Mutating a minibinder against a phytoplasma DUF2963 protein

The target is a DUF2963 domain-containing protein from Strawberry lethal yellows phytoplasma. Its binding site is a set of strands rich in aromatic side chains, bordered by loops carrying polar and charged groups.

Target sequence: MNYQKTFYYLDGKTKRFVVEYYPDGKLNKATWFHKDGKTINCIIEYNPKTGKKTKYTKYNPDGTVFNEIYYNPNGSIKTTKKILIIHKKTYPK

Starting 84-residue minibinder: DKELILKYFKESDIYFIAPEDSEDGDGENIILVRTKKELIEVIKKIKSLKKYRNKEVSFYGLKTGKVLYFKVTKDGKLKLLKEN

Predicted complex (target, then binder):
């Protein structure tokens, strides 16, 4: 069963990120929050063998995915999938 | 500074966060360090890269809960600001 540990900003109150480990203590993922300590900003997934990032997911304020980055085993960027939600907006002239 | 970092963060899972105001898991802002060798390499990188100069950085011990905060001086040295 995976387990989690929560980390805070220096104020000791505002959640900064939560780390999830596999039962053997290997790092699975980290969930990062905006400075409100509530809204998910991004999730980083890790290769438990190497400790390197495998995927980065950025979220919009409404909880939908904004951007995904996939990484090669060496840590370089493999693929970036940008999911833009463009709101219709008419600018006055 | 190096000696203090190595004292608390030998061979454990450590987040290095630079700059300290980062909210985003962007690659170079957050580095997962798992070995002493990797930790030494991160410390060398901080001292050599201009982007860290005059910035605050932190090390979070993900298993211990220990956190160290440093200022990177204009000369690339680490000055301890705070520890929890």
């Amino acid at each position: 069963m995976n387990y989690q540990k929560t980390f805070y900003y220096l104020d000791g109150k505002t959640k900064r990120f939560v780390v999830e480990y596999y039962p053997d203590g290997k790092l699975n993922k980290a969930t990062w929050f905006h400075k409100d300590g509530k809204t998910i900003n991004c999730i980083i997934e890790y290769n438990p063998k190497t400790g390197k990032k495998t995927k980065y997911t950025k979220y919009n304020p409404d909880g939908t995915v904004f951007n995904e980055i996939y990484y090669n085993p060496n840590g370089s960027i493999k693929t970036t999938k940008k999911i833009l939600i463009i709101h219709k907006k008419t600018y006055p002239k | 500074d190096k000696e203090l970092i190595l004292k608390y963060f030998k061979e454990s899972d450590i987040y290095f966060i630079a700059p300290e105001d980062s909210e985003d898991g962007d690659g170079e802002n957050i580095i997962l360090v798992r070995t002493k060798k990797e930790l030494i390499e991160v410390i060398k990188k901080i001292k050599s890269l201009k982007k860290y100069r005059n910035k605050e950085v932190s090390f979070y011990g993900l298993k211990t809960g220990k956190v160290l905060y440093f200022k990177v001086t204009k000369d690339g040295k680490l000055k301890l600001l705070k520890e929890n």

All structures and changes in binding here come from computer prediction, with nothing measured at the bench. Each round mutates the baseline, meaning the best design so far.

Problem 1. I40K changes a residue in the binder's second helix that has no lasting contact with the target. Is the mutant predicted to be a worse binder than the starting design?

Solution. No, it is predicted to bind better, and I40K joins the baseline. Lys40 also stays off the target, but binder Phe16 takes over from its neighbor Tyr15 against target Phe17, Ala30 and Trp32. The first strand may now sit more favorably, though the contacts do not show how Lys40 would cause that.

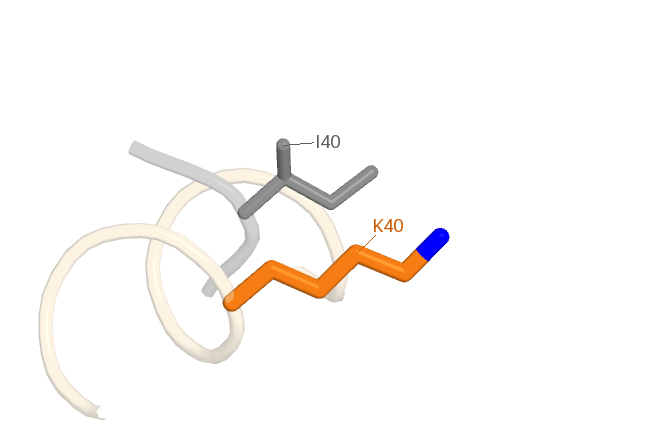
I40K, with the old side chain gray and the new one orange; target residues, blue in the close-ups, are too distant to appear here. The close-ups each come from a single predicted structure, whose polar contacts are dashed; the discussion ignores those that don't recur across predictions.

Problem 2. Binder Ile30, in a loop, rests against target Trp32. Do the predictions say I30F should be avoided?

Solution. Not necessarily; it is neutral, and the baseline stands. Phe30 meets the same tryptophan, suggesting that either hydrophobic side chain covers it adequately.

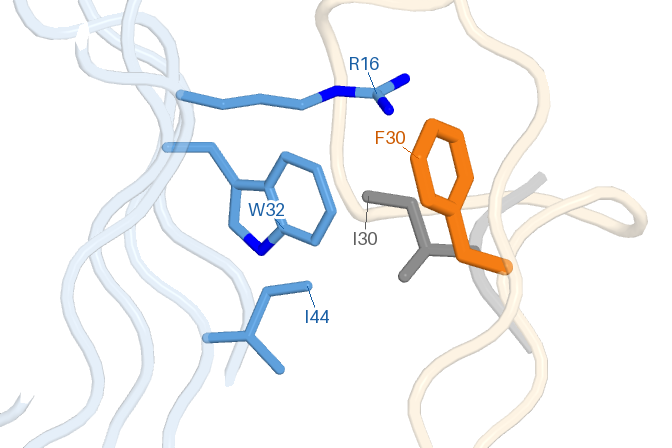
I30F beside target Arg16, Trp32 and Ile44.

Problem 3. E20Q removes the charge from a binder loop residue that grazes target Arg16. Is this variant expected to bind worse?

Solution. No, about equally, so Glu20 stays. Gln20 lies against target Tyr9 and Leu10 and hydrogen bonds to the latter's backbone. These contacts may only repay the cost of displacing water.

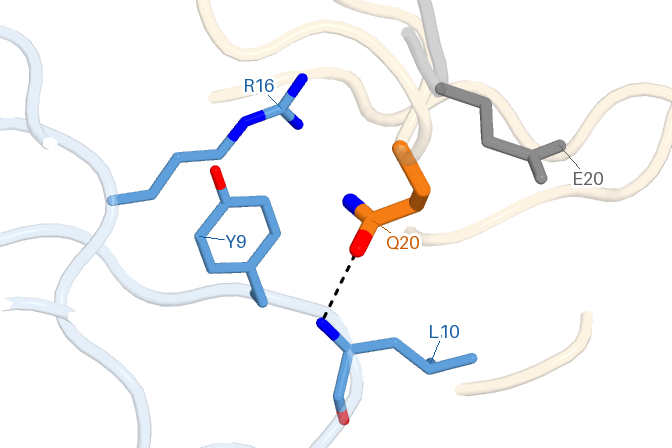
E20Q with target Tyr9, Leu10 and Arg16.

Problem 4. This round pairs F16Y with L62V. Binder Phe16, in the first strand, covers target Phe17, Ala30 and Trp32. Binder Leu62, in a loop, touches target Phe7, Phe17 and Leu27, and its backbone hydrogen bonds to target Tyr21. Is predicted binding diminished?

Solution. No, it is about the same, and neither mutation is kept. Tyr16 retains the packing and adds a hydrogen bond to target Tyr46. The shorter Val62 keeps target Phe17 and the backbone bond but trades Phe7 and Leu27 for Val19. A gain may offset a loss, or both changes may be neutral.

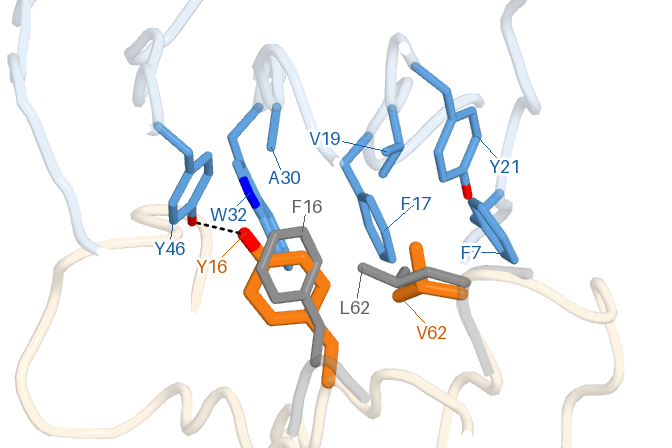
F16Y and L62V among target Phe7, Phe17, Val19, Tyr21, Ala30, Trp32 and Tyr46.

Problem 5. Binder Glu23, in a loop, lies along target His34 and Lys35, hydrogen bonding to the histidine and the lysine's backbone, while its own backbone bonds to target Asn41. True or false: the charge reversal E23K would cost some predicted binding.

Solution. False; predicted binding is retained, and the baseline is unchanged. Lys23 makes no lasting contact. Elsewhere, binder Phe16 reaches target Leu27 and the backbone of binder Lys63 bonds to target Lys5, while binder Arg34 loses its bond to target Gly51. The interface seems able to compensate.

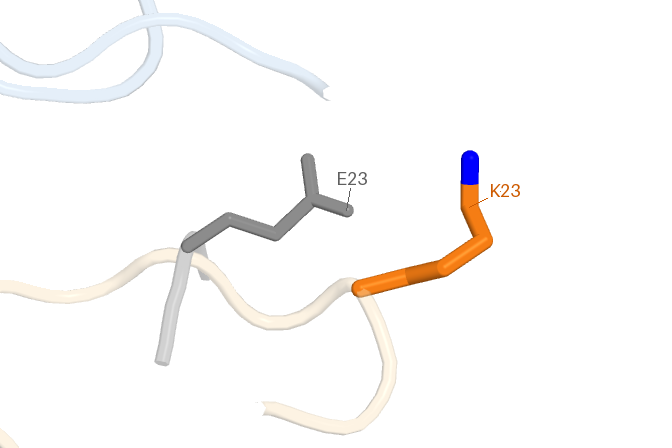
E23K, with the old binder overlaid on the new pose and no target residue near enough to draw.

Problem 6. D26E lengthens an acidic binder loop residue that only brushes target Tyr56. Is the result a worse binder than the baseline in the prediction?

Solution. No, it is predicted to bind about the same, and Asp26 stays. Glu26 forms a salt bridge with target Lys53, leans on Tyr56 and hydrogen bonds to Tyr71. Ordering a longer, flexible side chain may use up what these contacts offer.

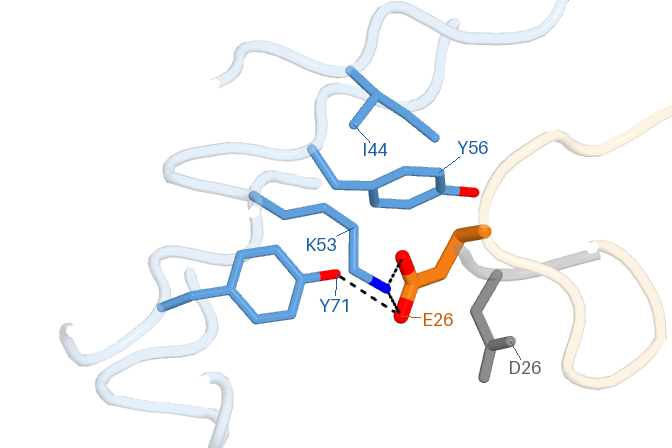
D26E near target Ile44, Lys53, Tyr56 and Tyr71.

Problem 7. Binder Arg34, in a loop, sits against target Gly51 and hydrogen bonds to its backbone. Should R34L be avoided?

Solution. Not necessarily; its computed effect is neutral, and it is not adopted. Leu34 cannot make that bond and only skims target Thr50, so the arginine's contact probably contributes little.

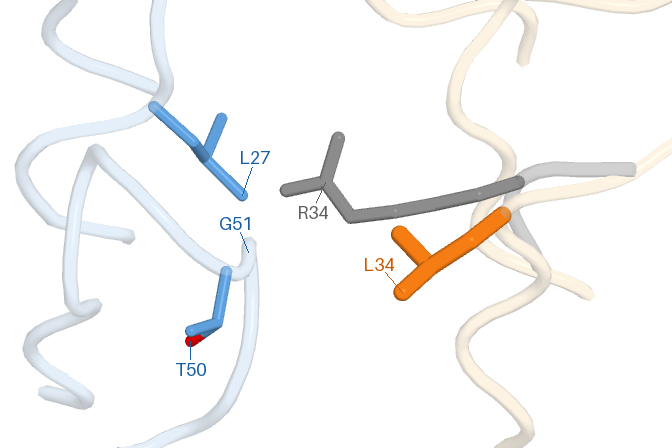
R34L with target Leu27, Thr50 and Gly51.

Problem 8. A18I comes together with E23P. Binder Ala18, in the first strand, scarcely reaches target Arg16 and Trp32, while binder Glu23 engages target His34, Lys35 and Asn41. Is the double mutant expected to bind worse?

Solution. No, about equally, and neither mutation carries forward. Ile18 presses on target Arg16, Phe17 and Trp32, while Pro23 has no stable partner. Binder Pro19 loses its backbone bond to target Arg16, and binder Val67 leaves target Phe7. New packing may balance these losses, but the two effects cannot be separated.

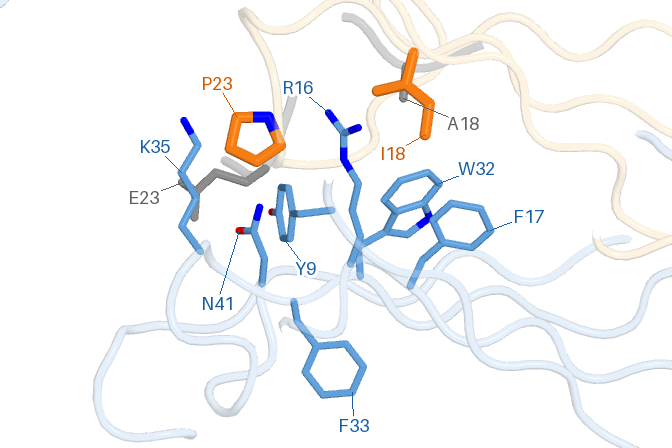
A18I and E23P with target residues including Arg16, Phe17, Trp32, Lys35 and Asn41.

Problem 9. Binder Tyr60, in the third strand, nestles against target Phe7 and Phe17 and hydrogen bonds to target Arg16 and the backbone of Tyr8. Is modelled binding diminished in the Y60E variant?

Solution. Yes, greatly, so Tyr60 stays. The prediction yields no trustworthy arrangement of the complex, leaving the new contacts unknown. Glutamate probably fails because it removes the ring and puts a charge beside the target's phenylalanines.

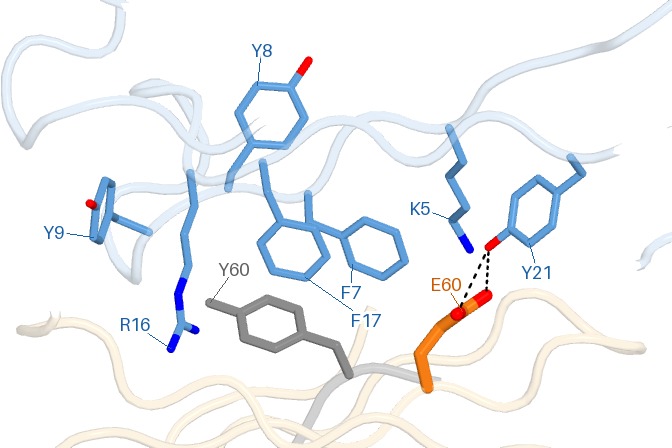
Y60E with target residues including Phe7, Tyr8, Arg16 and Phe17.

Problem 10. E23V makes a binder loop position hydrophobic where glutamate contacts target His34, Lys35 and Asn41. True or false: this would cost some computed binding.

Solution. False; computed binding holds level, and the baseline remains. Val23 settles on target Trp32 and Cys42, with a backbone bond to Tyr56. As with E23K, binder Phe16 gains target Leu27 and binder Arg34 loses its bond to target Gly51. The loop appears to have several comparable arrangements.

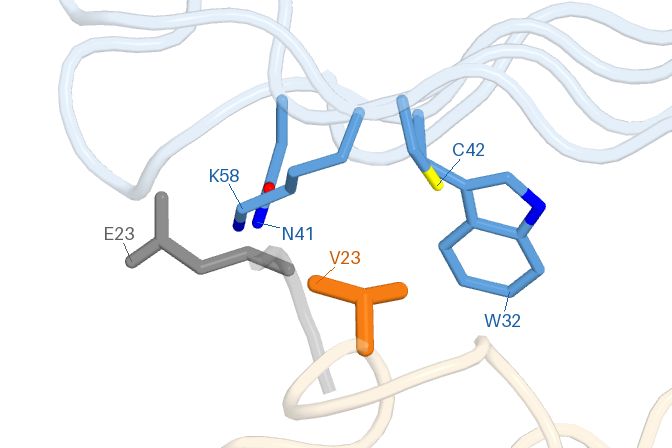
E23V near target Trp32, Asn41, Cys42 and Lys58, with the old binder overlaid on the new pose.

Problem 11. V42I enlarges a residue in the binder's second helix that makes no persistent target contact. Is the mutant modelled as a worse binder than the baseline?

Solution. No, its predicted binding is about the same, and Val42 stays. Ile42 also remains off the interface, where so conservative a change presumably matters little.

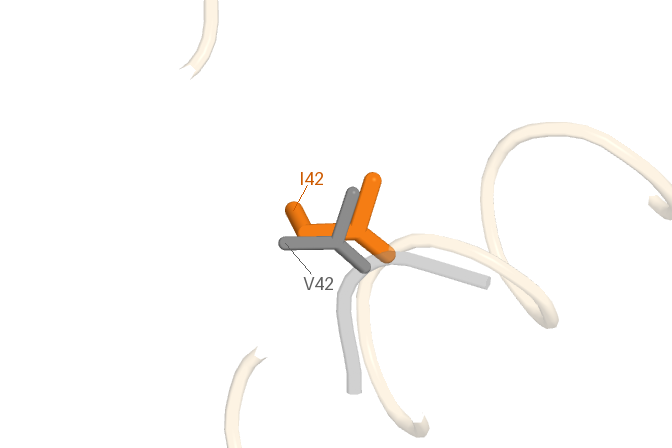
V42I, with no target residue close enough to show.

Problem 12. Y60W puts a larger ring where binder Tyr60 meets target Phe7 and Phe17 and bonds to target Arg16 and the Tyr8 backbone. Should it be avoided?

Solution. Yes, predicted binding drops, and Tyr60 is retained. Trp60 touches target Phe7, Arg16, Phe17 and Trp32 but lacks the tyrosine's hydrogen bonds. Binder Phe16 loses target Trp32 and binder Arg34 its bond to target Gly51, although binder Glu20 gains a backbone bond to target Arg16. Taken with Y60E, this suggests that a ring helps and that tyrosine's size and hydroxyl suit the site.

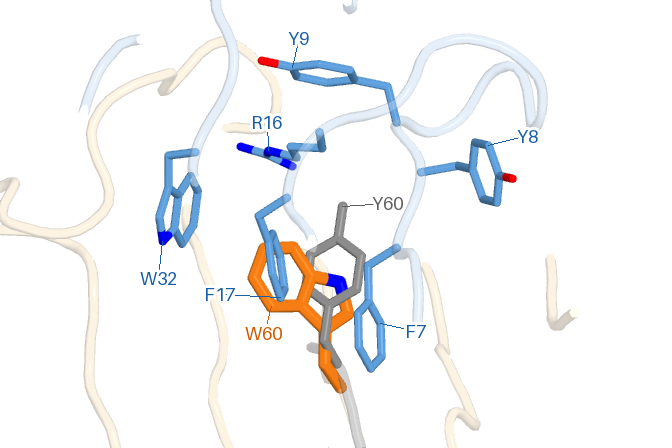
Y60W among target Phe7, Tyr8, Tyr9, Arg16, Phe17 and Trp32.

Problem 13. Binder Leu32, in the second strand, lies against target Tyr46. Is the L32I variant expected to bind worse?

Solution. No, about equally, and Leu32 stays. Ile32, branched nearer the backbone, hardly reaches that tyrosine, and binder Glu23 loses its bond to the backbone of target Lys35. Neither contact seems essential.

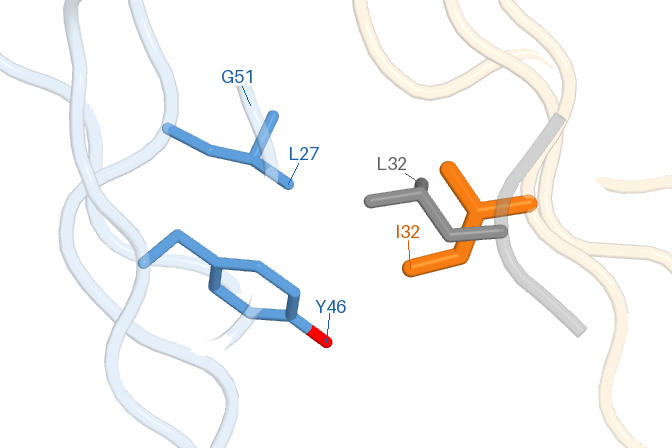
L32I beside target Leu27, Tyr46 and Gly51.

Problem 14. G61N adds a polar side chain in the binder's third strand, where glycine just grazes target Phe7. Is predicted binding diminished?

Solution. No, it is enhanced, and G61N joins I40K in the baseline. Asn61 touches that phenylalanine just as lightly, so the contacts do not explain the gain. Replacing a flexible glycine might steady the strand beside binder Tyr60.

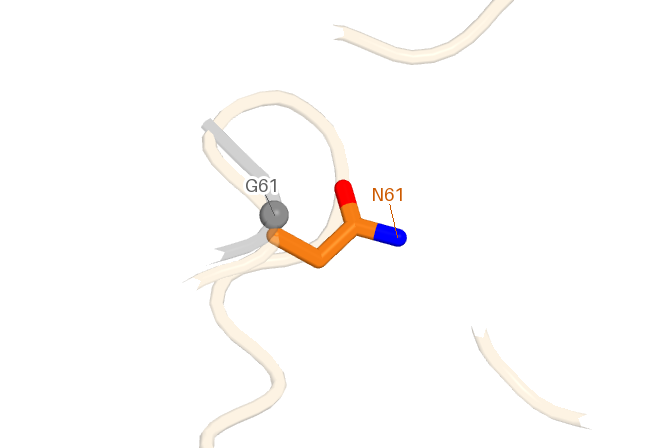
G61N, with no target residue within drawing range.

Problem 15. This round combines S12A, in a binder loop, with V42E, in the second helix. Neither original residue has a lasting target contact. True or false: the pair would cost some predicted binding.

Solution. False; predicted binding increases, and both enter the baseline. Neither new residue engages the target, but binder Tyr60 now rests against target Arg16, while binder Ile14 leaves target Leu27. The effect looks indirect and cannot be assigned to either mutation alone.

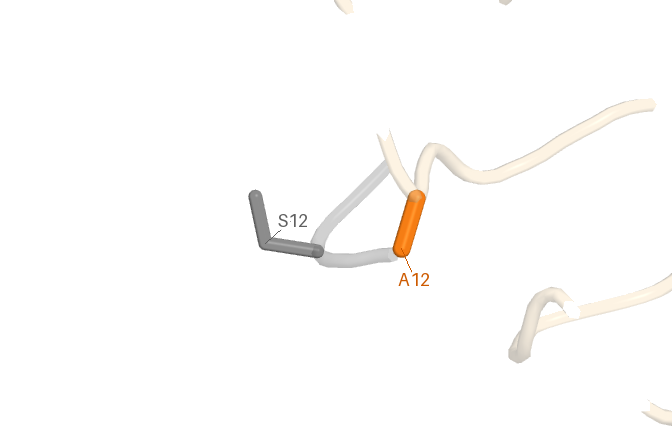
S12A, with the old binder overlaid on the new pose and no target residue close enough to appear.

Problem 16. A18V adds a branched side chain in the binder's first strand, where alanine lightly touches target Arg16 and Trp32. Is the mutant predicted to be a worse binder than the baseline?

Solution. Yes, it is predicted to bind worse, so Ala18 stays. Val18 packs against both residues, and binder Phe16 gains target Tyr46. However, binder Glu20 loses its backbone bond to target Lys35, binder Glu23 its packing against target His34, and binder Asp24 its bond to target Tyr56. Bulk alone is an unlikely cause, since the larger isoleucine is tolerated alongside E23P on an earlier baseline. The cost may depend on how the neighboring loop sits.

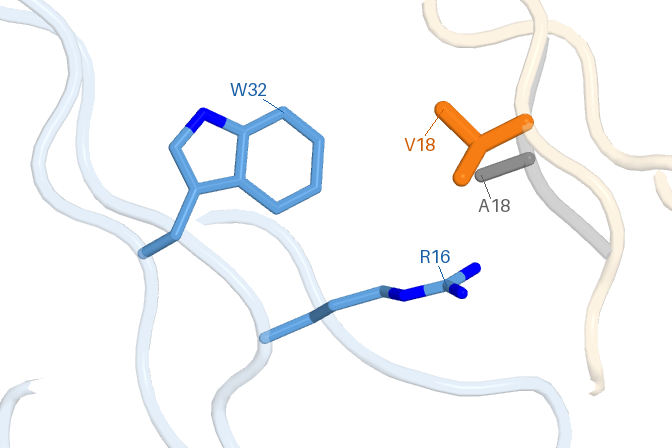
A18V beside target Arg16 and Trp32.

The best design carries S12A, I40K, V42E and G61N. It is predicted to bind far better than the starting design, and its interface is modelled with confidence.

Its sequence: DKELILKYFKEADIYFIAPEDSEDGDGENIILVRTKKELKEEIKKIKSLKKYRNKEVSFYNLKTGKVLYFKVTKDGKLKLLKEN

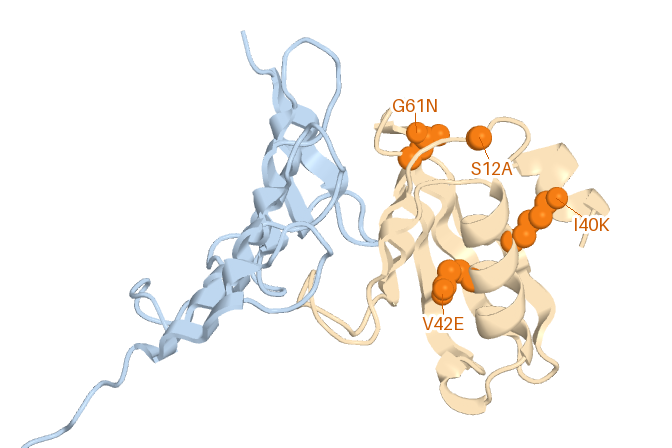
The whole final complex, with the target pale blue, the binder pale orange and side chains that differ from the start as orange spheres.

The predictions favor a binder that covers the target's aromatic strands with rings and other hydrophobic groups. The clearest preference is tyrosine at binder position 60, which packs against target Phe7, Arg16 and Phe17 while hydrogen bonding to Arg16 and the Tyr8 backbone. Around it, an aromatic at binder position 16 covers target Phe17, Ala30 and Trp32, and hydrophobic residues at 30, 32 and 62 extend the patch with some latitude in shape. Binder Tyr69 and Lys82 hold the loop around target Leu10, though neither is tested.

At the rim, binder Glu20, Asp24 and Asp26 pair with target Arg16, Lys58 and Lys53 respectively, yet the substitutions tried at binder positions 20, 23, 26 and 34 make little predicted difference. The computed gains come instead from residues with little or no target contact: Lys40, Asn61, and Ala12 together with Glu42. The predictions favor keeping these, avoiding glutamate or tryptophan at position 60 and valine at 18, and judging any added contact by what it displaces elsewhere.